# Minibinder variants against a UspA domain-containing protein

The target is a UspA domain-containing protein: MGSPPEEHGPIVVGVDGSESSKEALRWAVRQAELTGSAVHAVIAWEYPPLYGSIGWLDAPQELGGDMKAWAGQALDGAIREVVKAGEASRVKATVAYGTASAVLLDAARGASLLVVGSRGHGGFTGVLLGSVSQHCTQYAPCPVVVVRGTDR

The starting minibinder, our first template, is: MKNNLVREGIKPIPGADEDKFDKDIVELFFEAEGKRVTALAYDSDDGKRDIVDVEVDGEFWRFINRLEGVPSFDIIREIREAIAQ

Backbone model:
């Protein structure tokens, strides 16, 4: 059973293998060390739009299995790249079917923070957010942190 | 990048050094007292310094300088408490 969702609930972080999501993962792990929290790293997968848009039979199961495996490999790769071996036990990896937004919002139930990456910079307050991150900031059931990276 | 390149809404912490801007830039989004709060923060991995520009319902509310690190979770709680007063 998971921990209570109060201020000690897990930090959930969305990962898609991009550099932005890896920065978010690194931030989440550092924050979790400071608070003693667990990290739930989550990646979503879904069928390619072409199969869903043709208006008939569901996509082949083999394709779904391949997409899920690829997502798992991307998530495991990001964790190996970003998370120090001594911190790996803090991170729980989850591969979930669905749109990225739906998966992240569902995972955020009971979380203390939802952490997502950003795709770029604008001016002072004009950070350009990807559509998933923007949706999470509007609808998450917990505070959202968008990691913009550093100026390095 | 230097803290002074952000000309609106954020002021440098007194005594700040340009090298100390090797920090993550994060935006916080949460709700307090039915109001939408957004904050732009510079957050170090040792937590010693933050610069936090807080908007409530899209309008500037407060600029917070912090010299000692506080996890962003605690900053969110402090902002919620201040708005509730």

All structures here are predicted, and every binding outcome is computed from them rather than measured.

## V26L/D45Q

V26, on the binder's first strand, sits against target W27, V145 and V147, while binder loop residue D45 touches target R30. With V26L/D45Q, the binder is predicted to bind about as well as before. Both new residues keep the same partners, and a shift in pose may accommodate the longer leucine. The template stays.

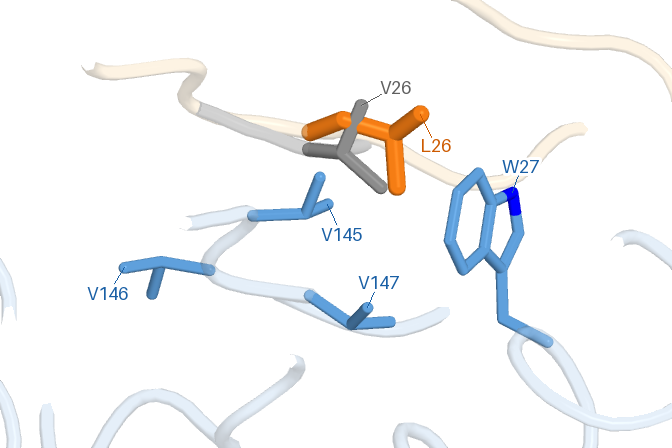
V26L beside target W27, V145, V146 and V147, with the old side chain gray, the new one orange and target residues blue. These views use one predicted model apiece and draw its polar contacts as dashes; the discussion ignores those that don't recur across predictions.

## V26F

This edit puts an aromatic ring where valine meets target W27, V145 and V147. Predicted affinity turns out far lower, and the edit is dropped. No reliable pose emerges, perhaps because the rigid ring fits poorly in this docking arrangement.

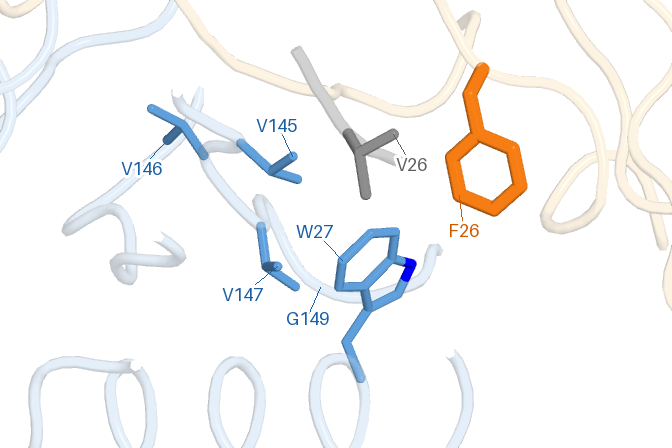
V26F laid onto the template's pose, with target W27, V145, V147 and G149.

## E8Y/F73K

Binder loop residue E8 has no consistent partner, and F73, on the helix, only grazes target Q31 and S112. E8Y/F73K weakens modelled binding and is set aside. The variant cannot be placed with confidence. Trading a hydrophobic ring for a charge could be costly, but the two edits are not separated.

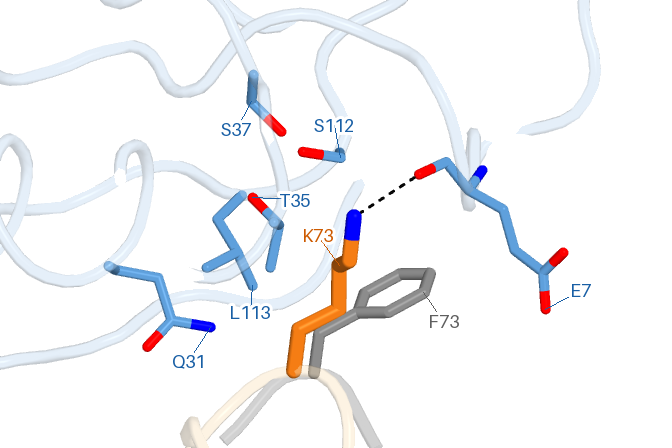
F73K with target Q31, T35, S112 and L113.

## L28K/F29S

On the binder's first strand, L28 contacts target V145, and F29 lies against target T137 and V146 while its backbone hydrogen-bonds to V144. The L28K/F29S variant's computed affinity is far below the template's, so it is discarded. It has no dependable pose. Losing hydrophobic cover over the paired strands is a likely cause, though either edit could be responsible.

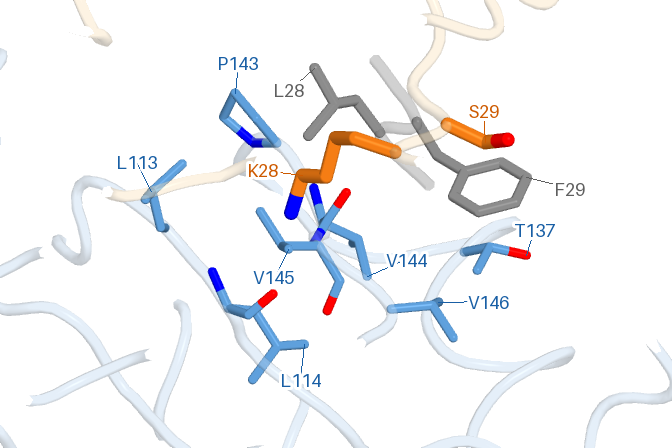
L28K/F29S laid onto the template's pose, with target T137, V144, V145 and V146.

## M1Q

The binder's N-terminal methionine makes no lasting contact with the target. With M1Q, the binder ends up binding better in the prediction. Q1 has no regular partner either, and binder D43 loses its hydrogen bond to target W27, so these contacts do not explain the gain. This variant becomes the template.

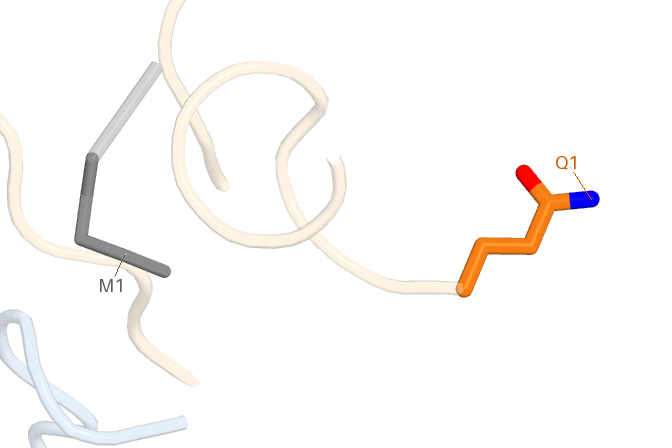
M1Q, with the old binder laid onto the new pose and no target residue near enough to draw.

## V26F with Q1 in place

In this template, binder V26 still rests on target W27, V145 and V147. Predicted affinity following V26F is far lower. Again there is no trustworthy pose, suggesting that the terminal edit makes no room for the ring. The template keeps valine.

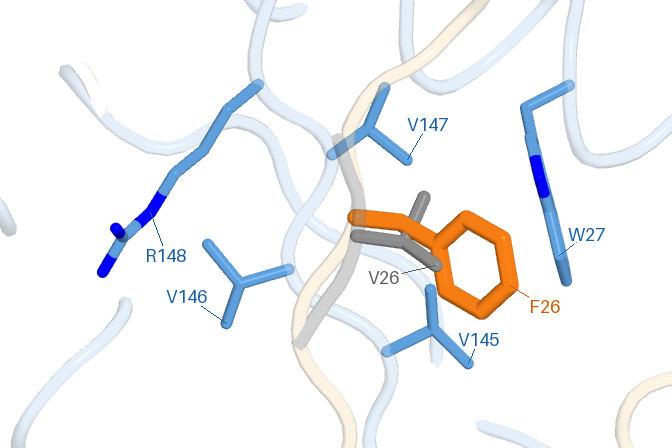
V26F among target W27, V145, V146, V147 and R148.

## E27Q

E27, on the binder's first strand, pairs its backbone with target V146 and lies along target R148, forming a salt bridge. E27Q weakens predicted binding and is not kept. In a shifted pose, glutamine retains the pairing and packing but offers R148 only a hydrogen bond. The two side chains are nearly the same shape, so the negative charge probably matters.

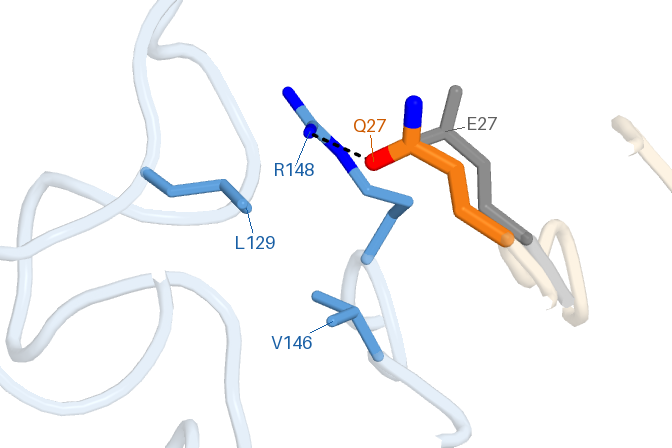
E27Q with target L129, V146 and R148.

## R36K

From the binder's second strand, R36 hydrogen-bonds to the backbone of target T137. The R36K variant's computed affinity seems about the same as that of the template, which stays. Lysine finds no stable contact, and binder P71 loses touch with target L34. Neither lost interaction appears essential.

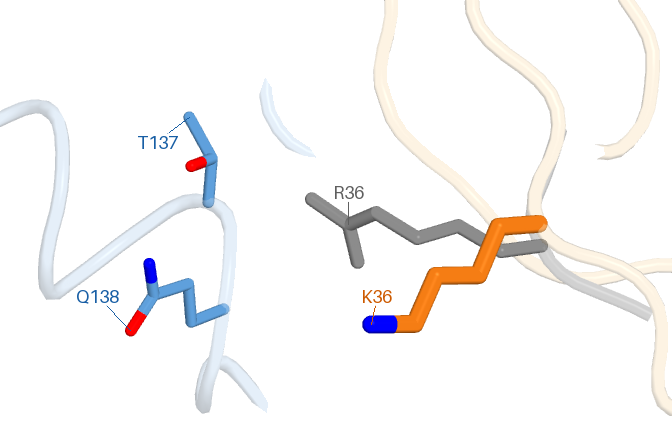
R36K near target T137 and Q138.

## R36K/F73E

Binder R36 bonds to the backbone of target T137, and in this template binder F73 nestles against target T35 and L113. With R36K/F73E, the binder is expected to bind far worse, and the pair is dropped.

The pose shifts, K36 brushes target Q138, and E73 hydrogen-bonds to target H8 and S112 while touching H8 and L113. Since R36K alone is neutral, suspicion falls on F73E. The new hydrogen bonds probably cannot repay the cost of putting a carboxylate against a leucine.

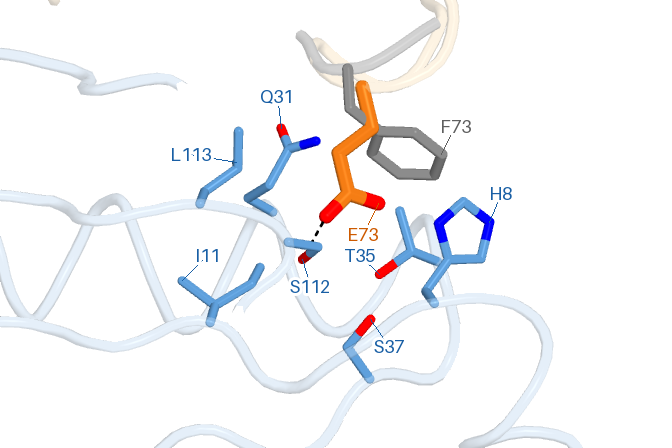
F73E with target H8, I11, T35, S112 and L113.

## R36M

Here an uncharged side chain replaces the binder arginine that reaches the backbone of target T137. Modelled affinity after R36M turns out lower, so arginine stays. Methionine only skims T137, and as the pose shifts, binder F73 picks up target E7 while binder P71 leaves target L34. Lysine loses the same hydrogen bond without penalty, which suggests that positive charge or polarity counts for more than that bond.

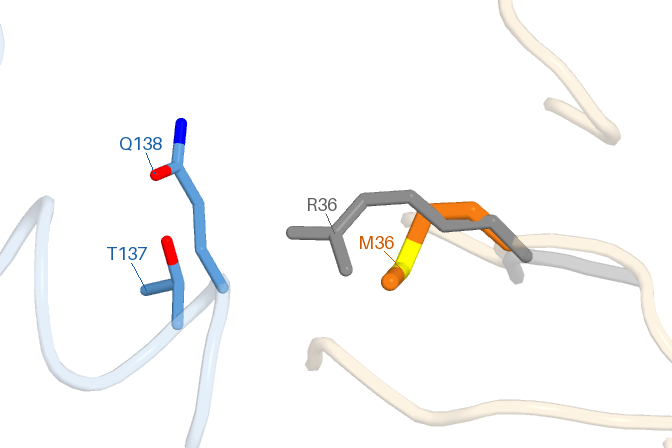
R36M near target T137 and Q138.

## V26F/R36K

These edits alter the binder's contacts with target W27, V145 and V147 at position 26, and with target T137 at position 36. V26F/R36K greatly weakens predicted binding and is not carried forward. No convincing pose is found, as with V26F alone, so the ring is the likelier cause.

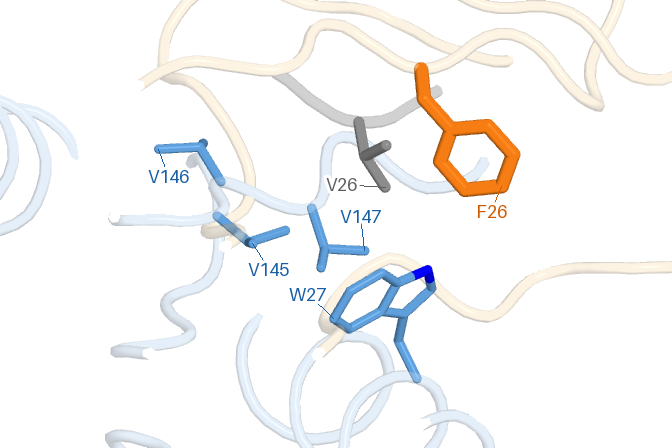
V26F laid onto the template's pose, with target W27, V145, V146 and V147.

## I25A

I25, on the binder's first strand, meets target R148 through both packing and a backbone hydrogen bond. The I25A variant's predicted affinity roughly matches the template's. The pose shifts and the packing goes, but the backbone bond survives, so the main chain probably does the work here. The template is unchanged.

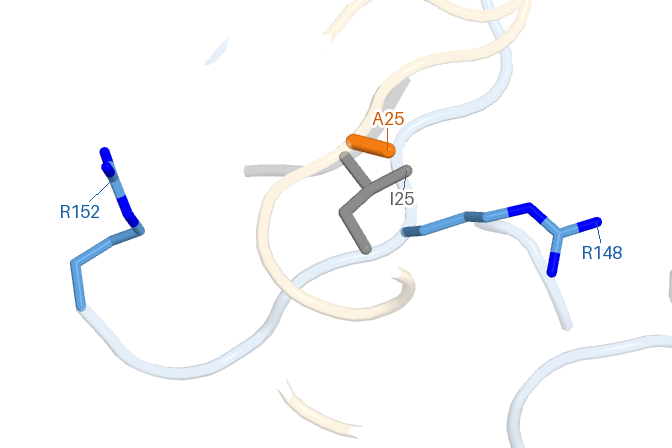
I25A with target R148 and R152.

## S72I

S72, on the binder's helix, touches target W27 and makes a backbone hydrogen bond to target Q31. With S72I, the binder is predicted to bind far better, and this variant becomes the template.

Isoleucine keeps both interactions and adds packing against target Q31 and L113, plausibly filling a partly hydrophobic space that serine leaves open. Elsewhere, binder V6 gains contact with target K92, and binder L28 comes away from target V145.

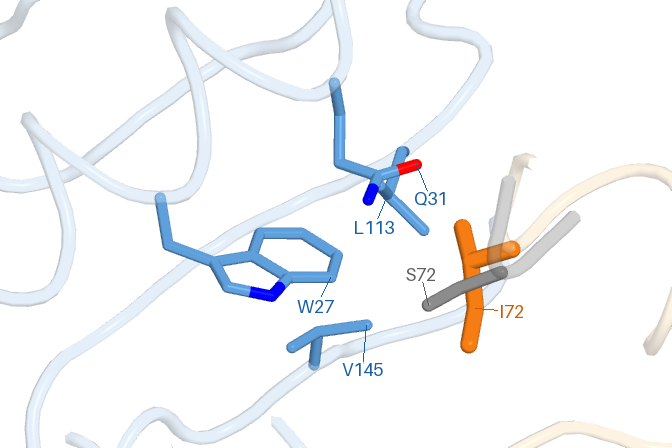
S72I among target W27, Q31, L113 and V145.

## V6F

Binder loop residue V6 now leans on target K92 and T94. Computed affinity following V6F is essentially unchanged, and the template stays. F6 has no settled partner in the shifted pose. Binder N4 leaves target A96, and binder L5 loses its packing and backbone bond with target V95. Shedding all this so cheaply suggests that the loop contributes little.

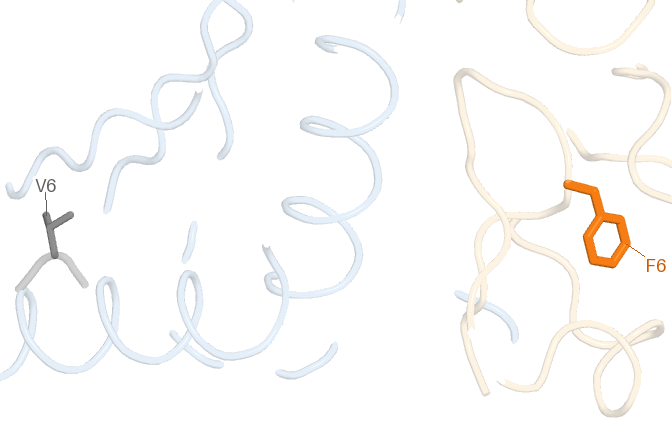
V6F, with the old binder laid onto the new pose and no target residue near enough to draw.

## N4D

In the same binder loop, N4 rests against target A96. N4D leaves predicted binding about where it was and is not adopted. Aspartate makes only glancing contact with target K68 and V95, again consistent with a peripheral role for this loop.

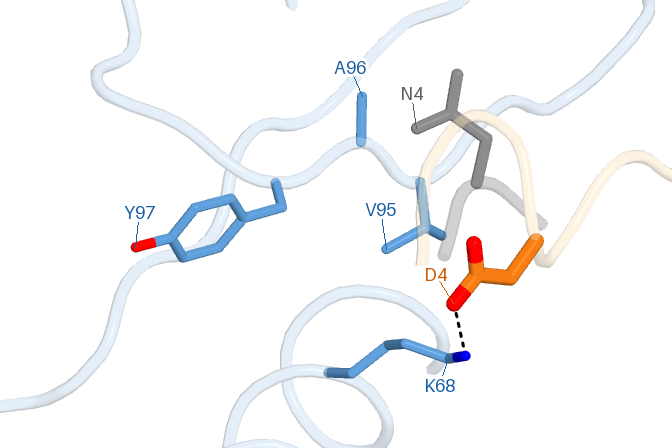
N4D with target K68, V95, A96 and Y97.

## V26F/D50L

Binder V26 contacts target W27, V145 and V147, while D50, on the binder's third strand, has no persistent target contact. The V26F/D50L variant's predicted affinity is higher than the template's, and both edits are kept.

The binder adopts a different pose, with F26 against target W27 and V145 but no longer V147, and L50 still without a steady partner. The new arrangement may give the ring room it previously lacked. D50L, the inherited S72I or both could permit this, but no variant separates them.

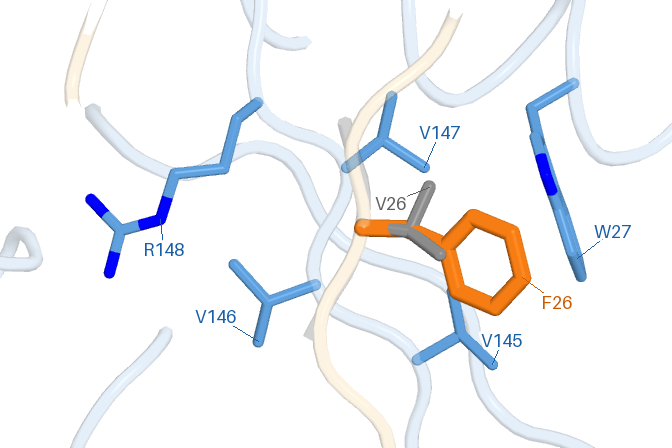
V26F with target W27, V145, V146, V147 and R148.

## The design carrying M1Q/V26F/D50L/S72I

The best design overall is: QKNNLVREGIKPIPGADEDKFDKDIFELFFEAEGKRVTALAYDSDDGKRLIVDVEVDGEFWRFINRLEGVPIFDIIREIREAIAQ

It is predicted to bind far better than the start, and its interface is modelled with confidence.

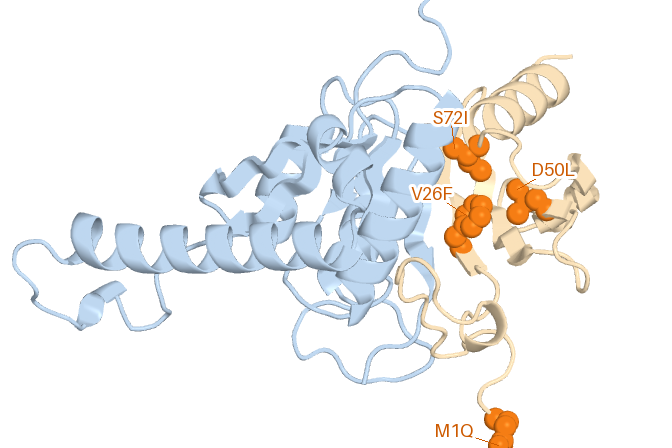
The whole final complex, with the target pale blue, the binder pale orange and side chains that differ from the start as orange spheres.

## What this target wants from a binder

The predictions favor a strand that pairs with the target's own, through backbone bonds from binder I25, E27 and F29 to target R148, V146 and V144, respectively. Binder position 25 tolerates a small side chain, whereas 27 prefers a negative charge facing target R148. Hydrophobic groups cover the pairing, with binder F29 on target T137 and V146, and binder F30 and I76 on target P143. Binder D24 adds a salt bridge to target R30, though it, F30 and I76 go untested.

On the binder's helix, the models favor isoleucine over serine at 72, against target W27 and Q31, and a hydrophobic ring at 73, against target I11, T35, S112 and L113. Binder position 36 accepts arginine or lysine. Position 26 accepts valine and apparently leucine, while phenylalanine is favored only in the different pose seen alongside I72 and L50.

The predictions argue against neutralizing binder E27 or R36, putting a charge at 73, making 28 and 29 polar together, or placing a ring at 26 without the surroundings to accommodate it.